# Redesigning a minibinder for an XRE-family regulator

The target is the XRE-family helix-turn-helix domain of a DNA-binding transcriptional regulator from Acidaminococcaceae.

Target sequence: MSETKSFQEKCRRLGAKIKYYRTIGGMNQTVLANKLGISYQYLSRIECGKQSPSFPLLVALAEELHVDMAELVSERDSRRF

Starting binder: MSKKTKIALKYILIASEGSLSDQKVSLAAVFYLGTGETLKSFAKEAEALASEESEELNEKMIKELKEVEQ

Predicted structure:
Amino acid sequence: MSETKSFQEKCRRLGAKIKYYRTIGGMNQTVLANKLGISYQYLSRIECGKQSPSFPLLVALAEELHVDMAELVSERDSRRF
Amino acid sequence: MSKKTKIALKYILIASEGSLSDQKVSLAAVFYLGTGETLKSFAKEAEALASEESEELNEKMIKELKEVEQ
């Protein structure tokens, strides 16, 4: 368990963005998780920042959510202009 | 694609196939590319995330990134 506080915060921010884009896209967790081949519990942990996704999974998330990976990993809140 | 991005992506892909520690370093590298984070800050975080089995890969990545930064 060598995660830094900074890394944990970045994962929390990433998870919040995944949840945001999933929600505005009209998908519940079960639907998105099925498309990704993961459990909805695992997706829930990712969205809460309790689980870091692998890089291949992050690519798949960006594709399914129709969002640039750069937007998902940026420090800016997607709700700000 | 910049030399920084090509190098980082190489190691992201290698590390994504590795241990859980390697996979965390891989994601930290994605954050490095996607934010204004400095190489120094990223190197410190990658060192903290790395396990003994990840040290060699991590050191090689940072060395290559330092070479193109200068």

All structures and changes in binding described here are predictions, not measurements.

## Variant 1

Problem: What follows from changing glutamate 45 to arginine and leucine 49 to phenylalanine in the binder's third helix?

Solution: Predicted affinity falls sharply. Glu45 hydrogen-bonds to target Thr4, Ser6 and the Phe7 backbone and pairs with target Lys10, while Leu49 rests against target Glu3 and Phe7. The variant has no reliable placement, but arginine could plausibly repel Lys10.

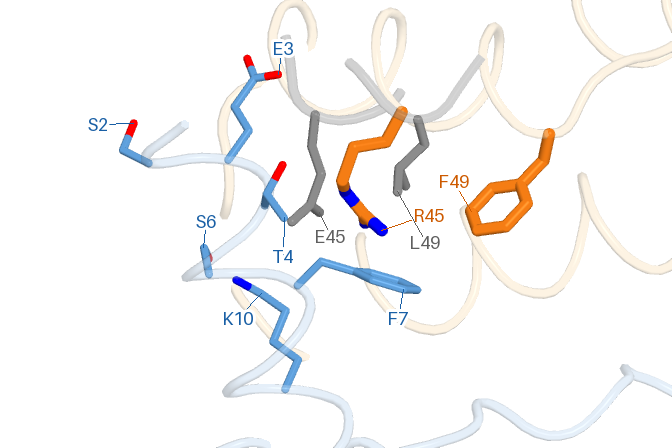
Arg45 and Phe49 near target Phe7 and Lys10, with old side chains gray, new ones orange and target residues blue. The close-ups each come from a single predicted structure, whose polar contacts are dashed; the text goes by what most predictions agree on, which may be fewer bonds.

## Variant 2

Problem: How does the binder fare with lysine 24 to tyrosine and leucine 27 to glutamate in helix 2, plus leucine 49 to phenylalanine?

Solution: The set is expected to reduce affinity greatly. Its contacts are uncertain, but tyrosine cannot reproduce Lys24's salt bridge to target Glu3, and glutamate brings charge where Leu27 covers target Phe7.

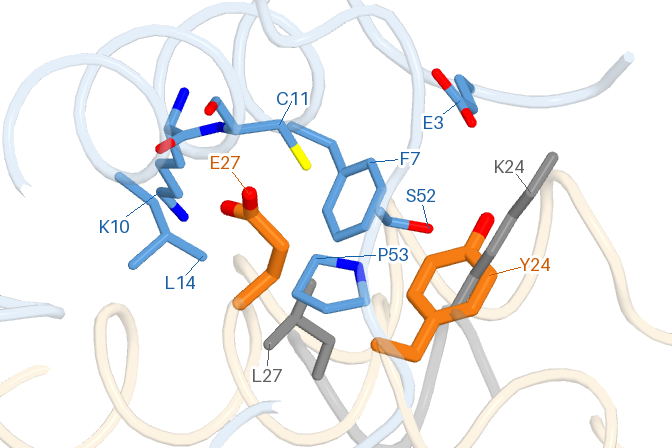
Tyr24 and Glu27, overlaid on the earlier pose, near target Glu3 and Phe7.

## Variant 3

Problem: What about isoleucine 12 to serine in helix 1, phenylalanine 31 to leucine in helix 2 and glutamate 37 to aspartate in a loop?

Solution: These are predicted to diminish binding severely. Ile12 contacts target Phe55; Phe31 nestles among target Phe7, Lys10, Cys11, Leu14 and Val73; Glu37 pairs with target Lys10. No dependable complex emerges, perhaps because all three replacements shorten the binder's reach.

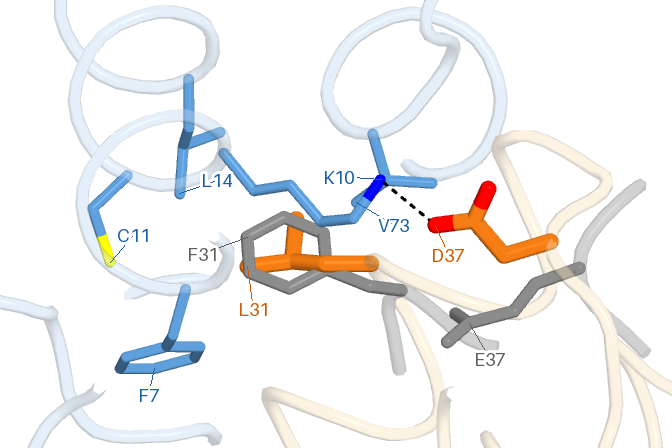
Leu31 and Asp37 with target Phe7, Lys10 and Val73.

## Variant 4

Problem: What comes of alanine 29 to threonine in helix 2 and threonine 38 to serine in the following loop?

Solution: Predicted affinity rises, and this becomes the current lead. Neither position touches the target consistently, before or after, so contacts do not explain the gain.

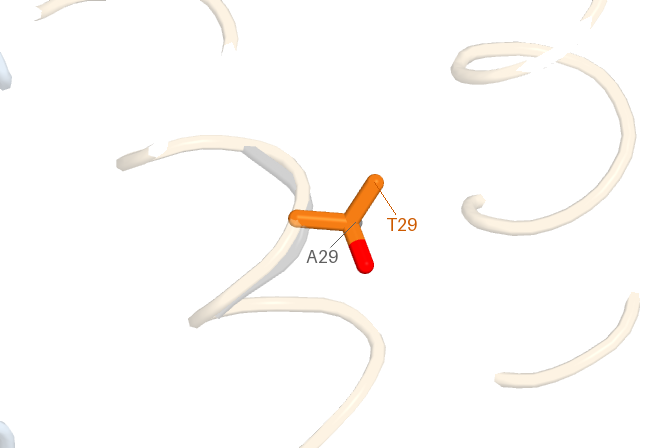
The Thr29 replacement, with no target residue close enough to draw.

## Variant 5

Problem: How does the current lead respond to phenylalanine 31 to tyrosine, glutamate 45 to tyrosine and leucine 49 to methionine?

Solution: Predicted affinity drops steeply, and the binding geometry becomes uncertain. Tyr31 may push a hydroxyl into a largely nonpolar site, while Tyr45 lacks the charge that complements target Lys10.

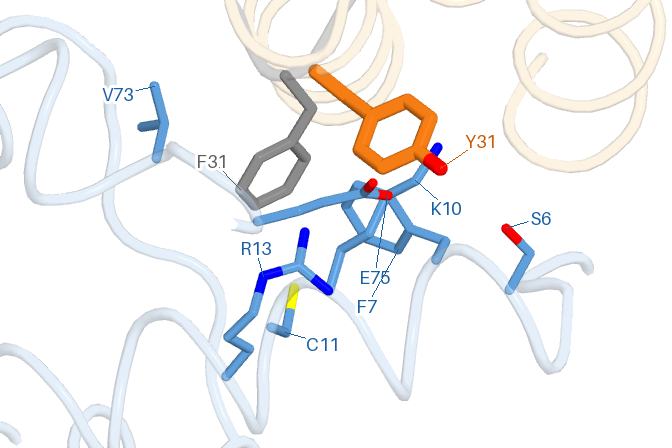
Tyr31, superimposed on the earlier pose, near target Phe7, Lys10 and Cys11.

## Variant 6

Problem: What is the effect of alanine 28 to threonine and phenylalanine 31 to methionine, both in helix 2?

Solution: The pair is predicted to diminish binding greatly. No trustworthy arrangement is found. Branched threonine might crowd target Phe7, which Ala28 touches, and flexible methionine lacks Phe31's flat packing surface.

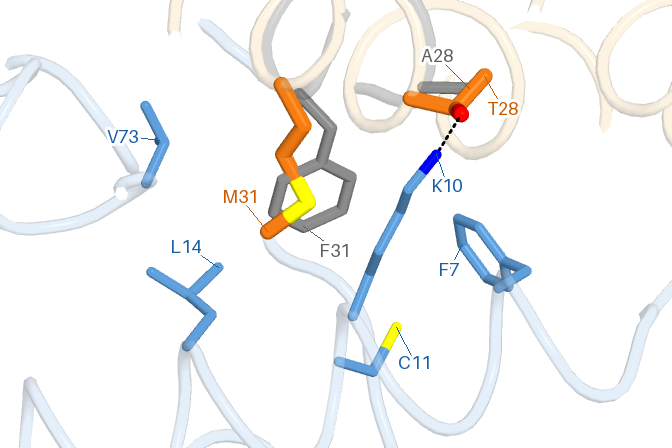
Thr28 and Met31 with target Phe7, Cys11 and Leu14.

## Variant 7

Problem: What happens with isoleucine 7 to valine, leucine 20 to glutamate and glutamate 45 to aspartate, one in each binder helix?

Solution: The combination is expected to enhance affinity and becomes the current lead. Binder positions 7 and 20 make no lasting target contact in either form. Asp45 keeps the hydrogen bonds to target Thr4 and Ser6 and the Lys10 salt bridge, trading its Phe7 contacts for packing against Thr4. A shorter acid seems to suit this polar patch, though its own contribution is not isolated.

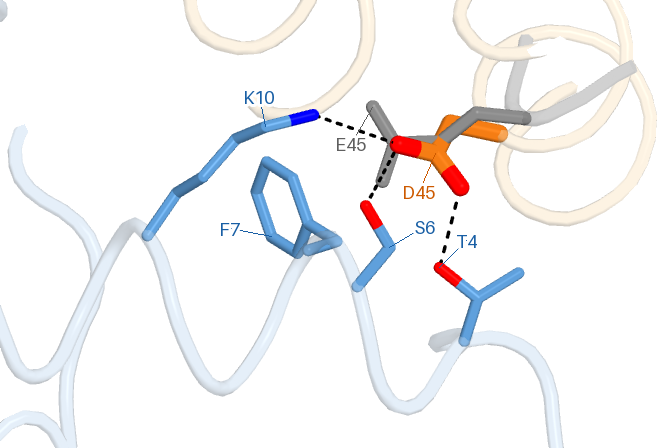
Asp45 with target Thr4, Ser6, Phe7 and Lys10.

## Variant 8

Problem: How do leucine 27 to asparagine and aspartate 45 to glutamate affect binding?

Solution: Predicted affinity falls a long way. Asn27 still touches target Phe7 and Ser52 and adds a hydrogen bond to Ser52, but loses Pro53. Glu45 recovers its original contacts, and Lys24 gains packing against target Glu3. The new hydrogen bond may not repay the cost of burying a polar amide, although the longer acid could also contribute.

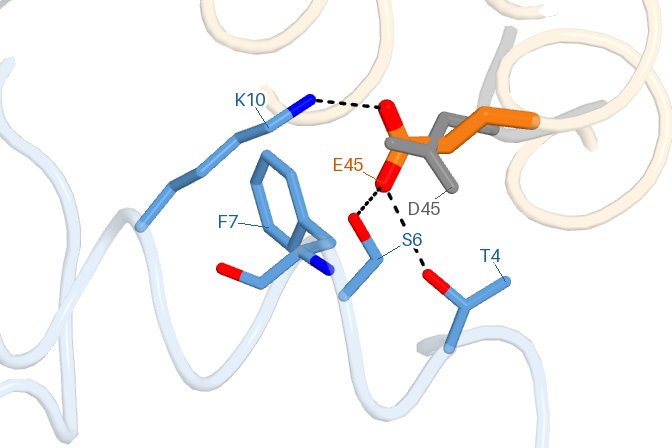
Glu45 in place of aspartate, beside target Thr4, Ser6 and Lys10.

## Variant 9

Problem: What results from serine 16 to glycine in helix 1, leucine 27 to glutamate and alanine 28 to tyrosine?

Solution: Much weaker binding is predicted, without a credible docked structure. Ser16 only grazes target Phe55 and Pro56, but glycine may loosen its helix. The other replacements put charge and bulk where nonpolar side chains meet target Phe7.

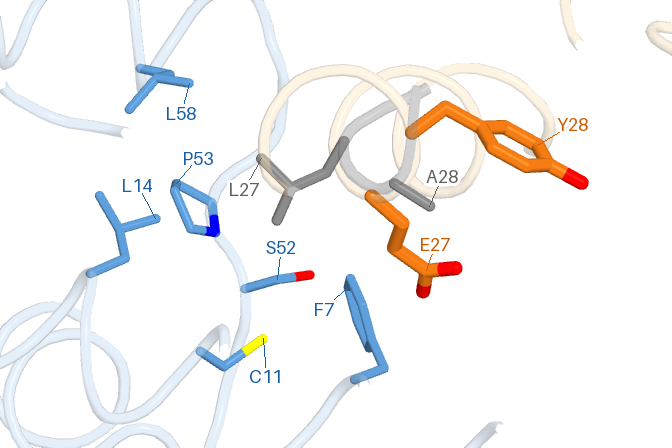
Glu27 and Tyr28 with target Phe7, Ser52 and Pro53.

## Variant 10

Problem: What if helix 3 takes aspartate 45 to tyrosine and leucine 49 to tyrosine?

Solution: This is expected to reduce affinity substantially. The new contacts cannot be assigned, but the acid facing target Lys10 is gone, and two large rings may fit poorly near target Thr4 and Phe7.

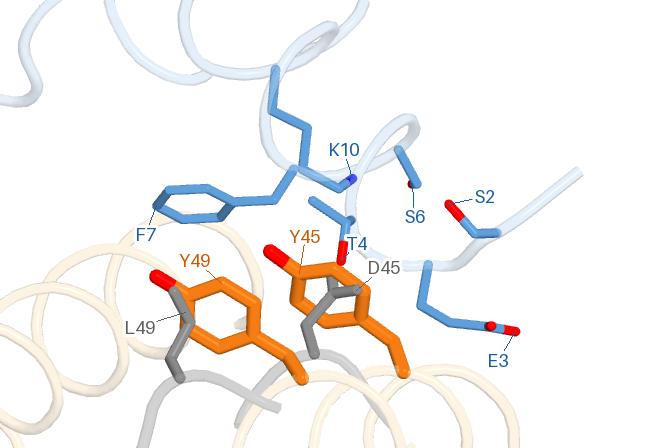
Tyr45 and Tyr49 with target Glu3, Thr4, Phe7 and Lys10.

## Variant 11

Problem: Within helix 2, what do phenylalanine 31 to leucine and glycine 34 to histidine do?

Solution: They are predicted to diminish binding markedly. Leu31 retains target Lys10 and Val73 but loses Phe7, Cys11 and Leu14, and binder Val30 also leaves Val73. His34 reaches target Ala70 and Val73, while binder Lys24 and Leu27 gain packing. These additions apparently cannot replace a well-filled central site.

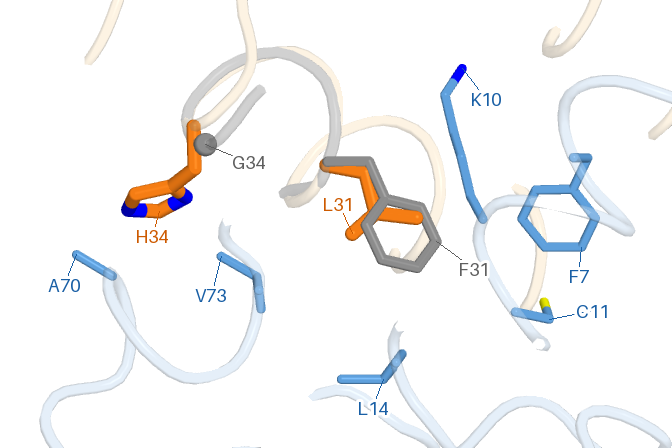
Leu31 and His34 with target Phe7, Leu14, Ala70 and Val73.

## Variant 12

Problem: How does binding respond to alanine 48 to tryptophan and leucine 49 to valine in helix 3?

Solution: Predicted affinity falls. Trp48 lies against target Thr4, which alanine only brushes, but Asp45 loses its hydrogen bond and packing there. Val49 keeps target Phe7 but not Glu3, and Lys24's salt bridge disappears. The large ring may displace a more useful polar interaction.

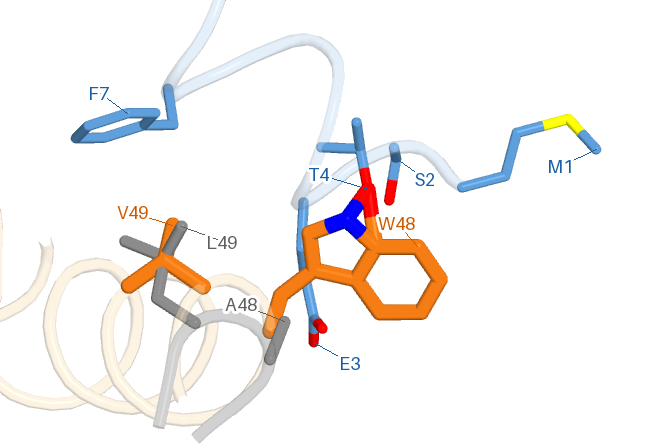
Trp48 and Val49 with target Glu3, Thr4 and Phe7.

## Variant 13

Problem: What follows from lysine 24 to phenylalanine together with phenylalanine 31 to glutamate?

Solution: A large loss of affinity is expected, and the binder cannot be placed reliably. Phe24 cannot form the salt bridge to target Glu3, and burying Glu31 near target Leu14 and Val73 would probably be costly.

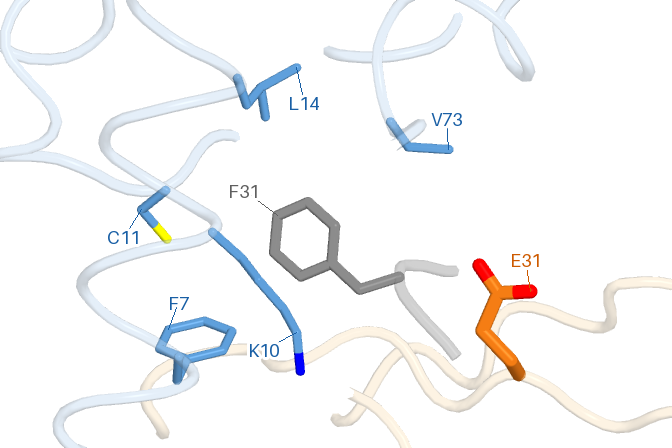
Glu31, overlaid on the earlier pose, among target Phe7, Leu14 and Val73.

## Variant 14

Problem: How do three consecutive helix 2 replacements fare: serine 26 to glycine, leucine 27 to phenylalanine and alanine 28 to glutamine?

Solution: Predicted affinity plunges, leaving no clear binding mode. Ser26 only skims target Phe55, but glycine could destabilize the helix, and the two larger side chains may crowd target Phe7.

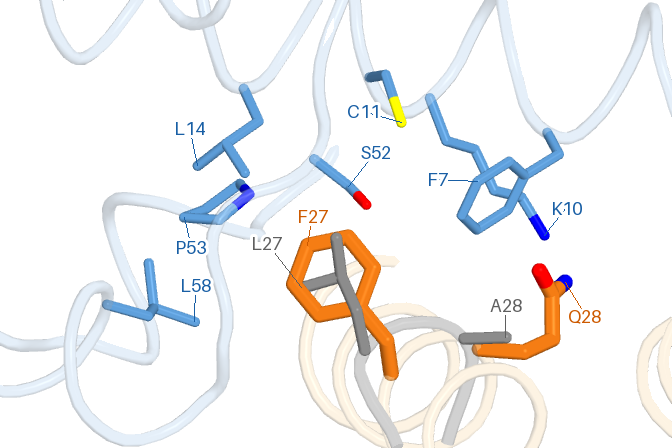
Phe27 and Gln28 with target Phe7, Ser52 and Pro53.

## Variant 15

Problem: What about leucine 27 to phenylalanine with phenylalanine 31 to tryptophan?

Solution: The pair is expected to reduce affinity sharply. Both original residues touch target Phe7, and their replacements' contacts are unresolved. Since both positions stay hydrophobic, size and shape probably matter too.

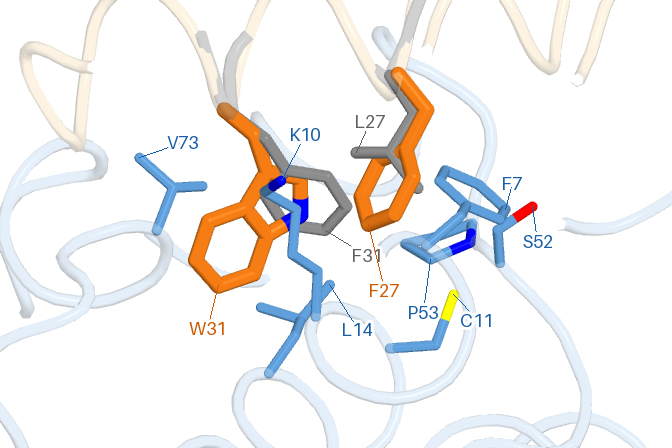
Phe27 and Trp31 with target Phe7, Leu14 and Val73.

## Variant 16

Problem: What comes of alanine 15 to phenylalanine in helix 1 and lysine 44 to glutamine in helix 3?

Solution: Together they are predicted to boost binding, making this the current lead. Position 15 still lacks a persistent target contact, and position 44 still only brushes target Thr4. Binder Lys24 gains packing against target Phe7, suggesting an indirect effect, but the replacements' own contacts offer no explanation.

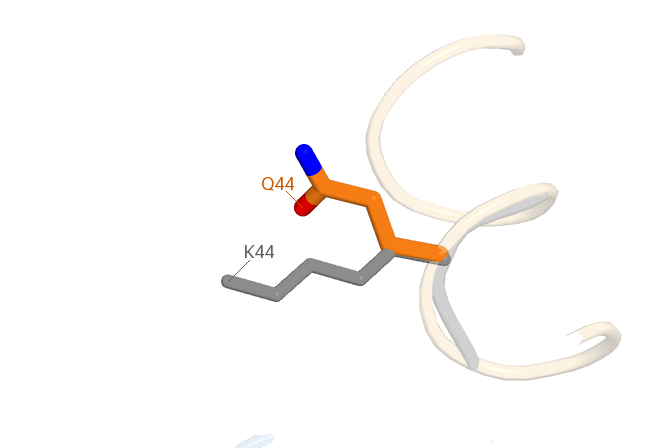
The Gln44 replacement, with no target residue near enough to show.

## Variant 17

Problem: How does the current lead fare with glycine 34 to leucine, aspartate 45 to glutamate and leucine 49 to tyrosine?

Solution: Predicted affinity declines. Leu34 reaches target Met69, Ala70 and Val73, and binder Thr35 also meets Val73. Tyr49 hydrogen-bonds to the backbone of target Thr4, a residue Glu45 no longer contacts. Meanwhile Val30 loses target Val73 and Phe31 loses target Cys11, so added bulk at the edges may disturb central packing.

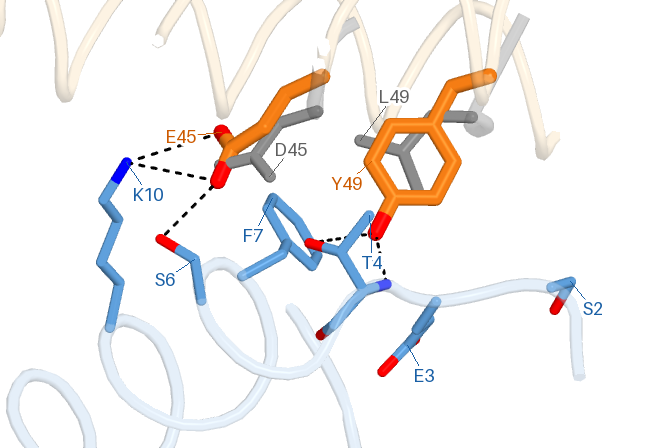
Glu45 and Tyr49 with target Thr4, Ser6, Phe7 and Lys10.

## Variant 18

Problem: What is the effect of phenylalanine 31 to aspartate, with serine 51 to isoleucine in a loop?

Solution: Binding is predicted to diminish drastically, with no convincing complex. Ser51 hardly touches target Met1, so the likelier cause is a small charged group replacing the ring in a hydrophobic site.

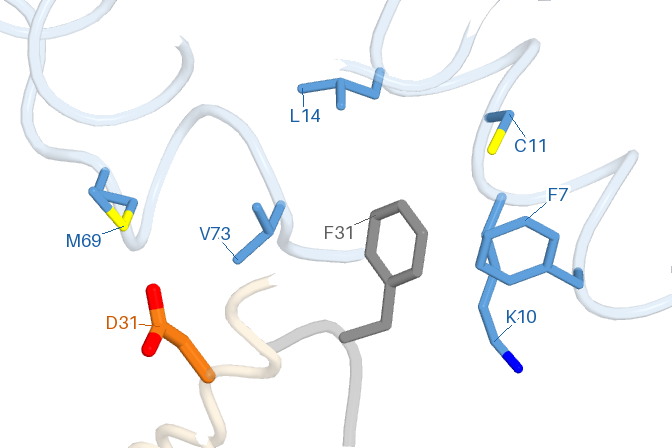
Asp31, superimposed on the earlier pose, near target Phe7, Leu14 and Val73.

## Variant 19

Problem: What happens with glutamate 37 to phenylalanine, plus serine 41 to valine and leucine 49 to glycine in helix 3?

Solution: Predicted affinity falls steeply, and the new interface is undefined. Ser41 has no regular target contact to lose, but Phe37 cannot form a salt bridge with target Lys10, and Gly49 has no side chain to cover target Glu3 and Phe7.

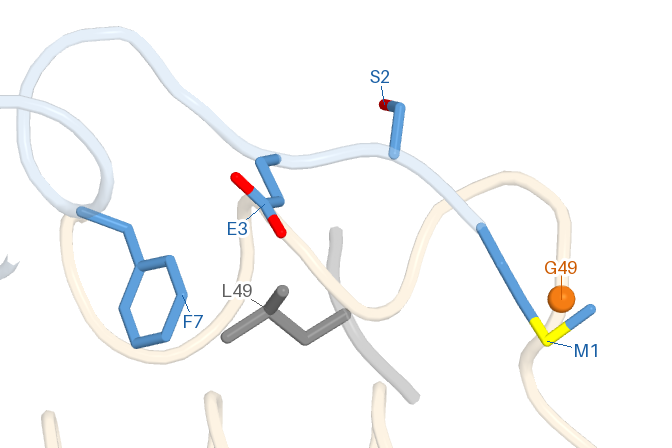
Gly49, overlaid on the earlier pose, near target Glu3 and Phe7.

## The resulting design

Variant 16 is the best overall, with a confidently modelled interface and much stronger predicted binding than the start. It carries Thr29 and Ser38 from variant 4, Val7, Glu20 and Asp45 from variant 7, and its own Phe15 and Gln44. Of these, only Asp45 contacts the target steadily.

Final sequence: MSKKTKVALKYILIFSEGSESDQKVSLATVFYLGTGESLKSFAQDAEALASEESEELNEKMIKELKEVEQ

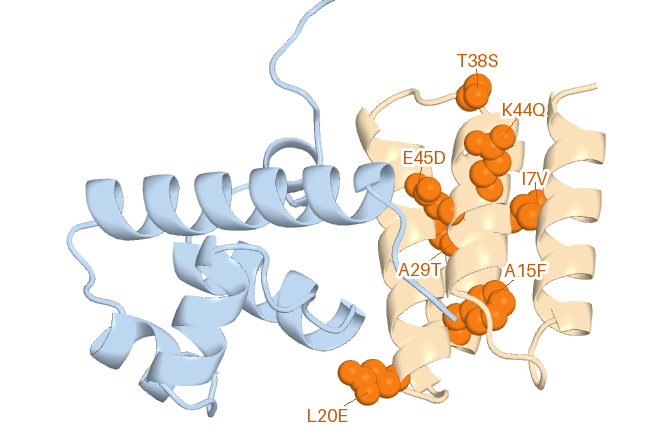
The final complex, with the target pale blue, the binder pale orange and side chains that differ from the start as orange spheres.

## What this target wants

The predictions favor a closely fitted hydrophobic center on binder helix 2: phenylalanine at 31 among target Phe7, Lys10, Cys11, Leu14 and Val73, with leucine at 27 and a small alanine at 28 against Phe7. Binder Leu49 also covers that ring, while Ile12, Leu13 and Val30 supply nonpolar contacts to target Phe55.

Around this center, they favor complementary charges: binder Lys24 opposite target Glu3, and binder Glu37 and Asp45 opposite target Lys10. The acid at 45 also hydrogen-bonds to target Thr4 and Ser6, and the backbone of binder Ala48 bonds to that of target Ser2.

They disfavor polar or larger residues at binder positions 27 and 28, every tested substitute for Phe31, removal of the salt bridges, and bulk at 34, 48 or 49 that gains contacts at the expense of existing ones. Because every variant combines replacements, these preferences for single positions remain inferences.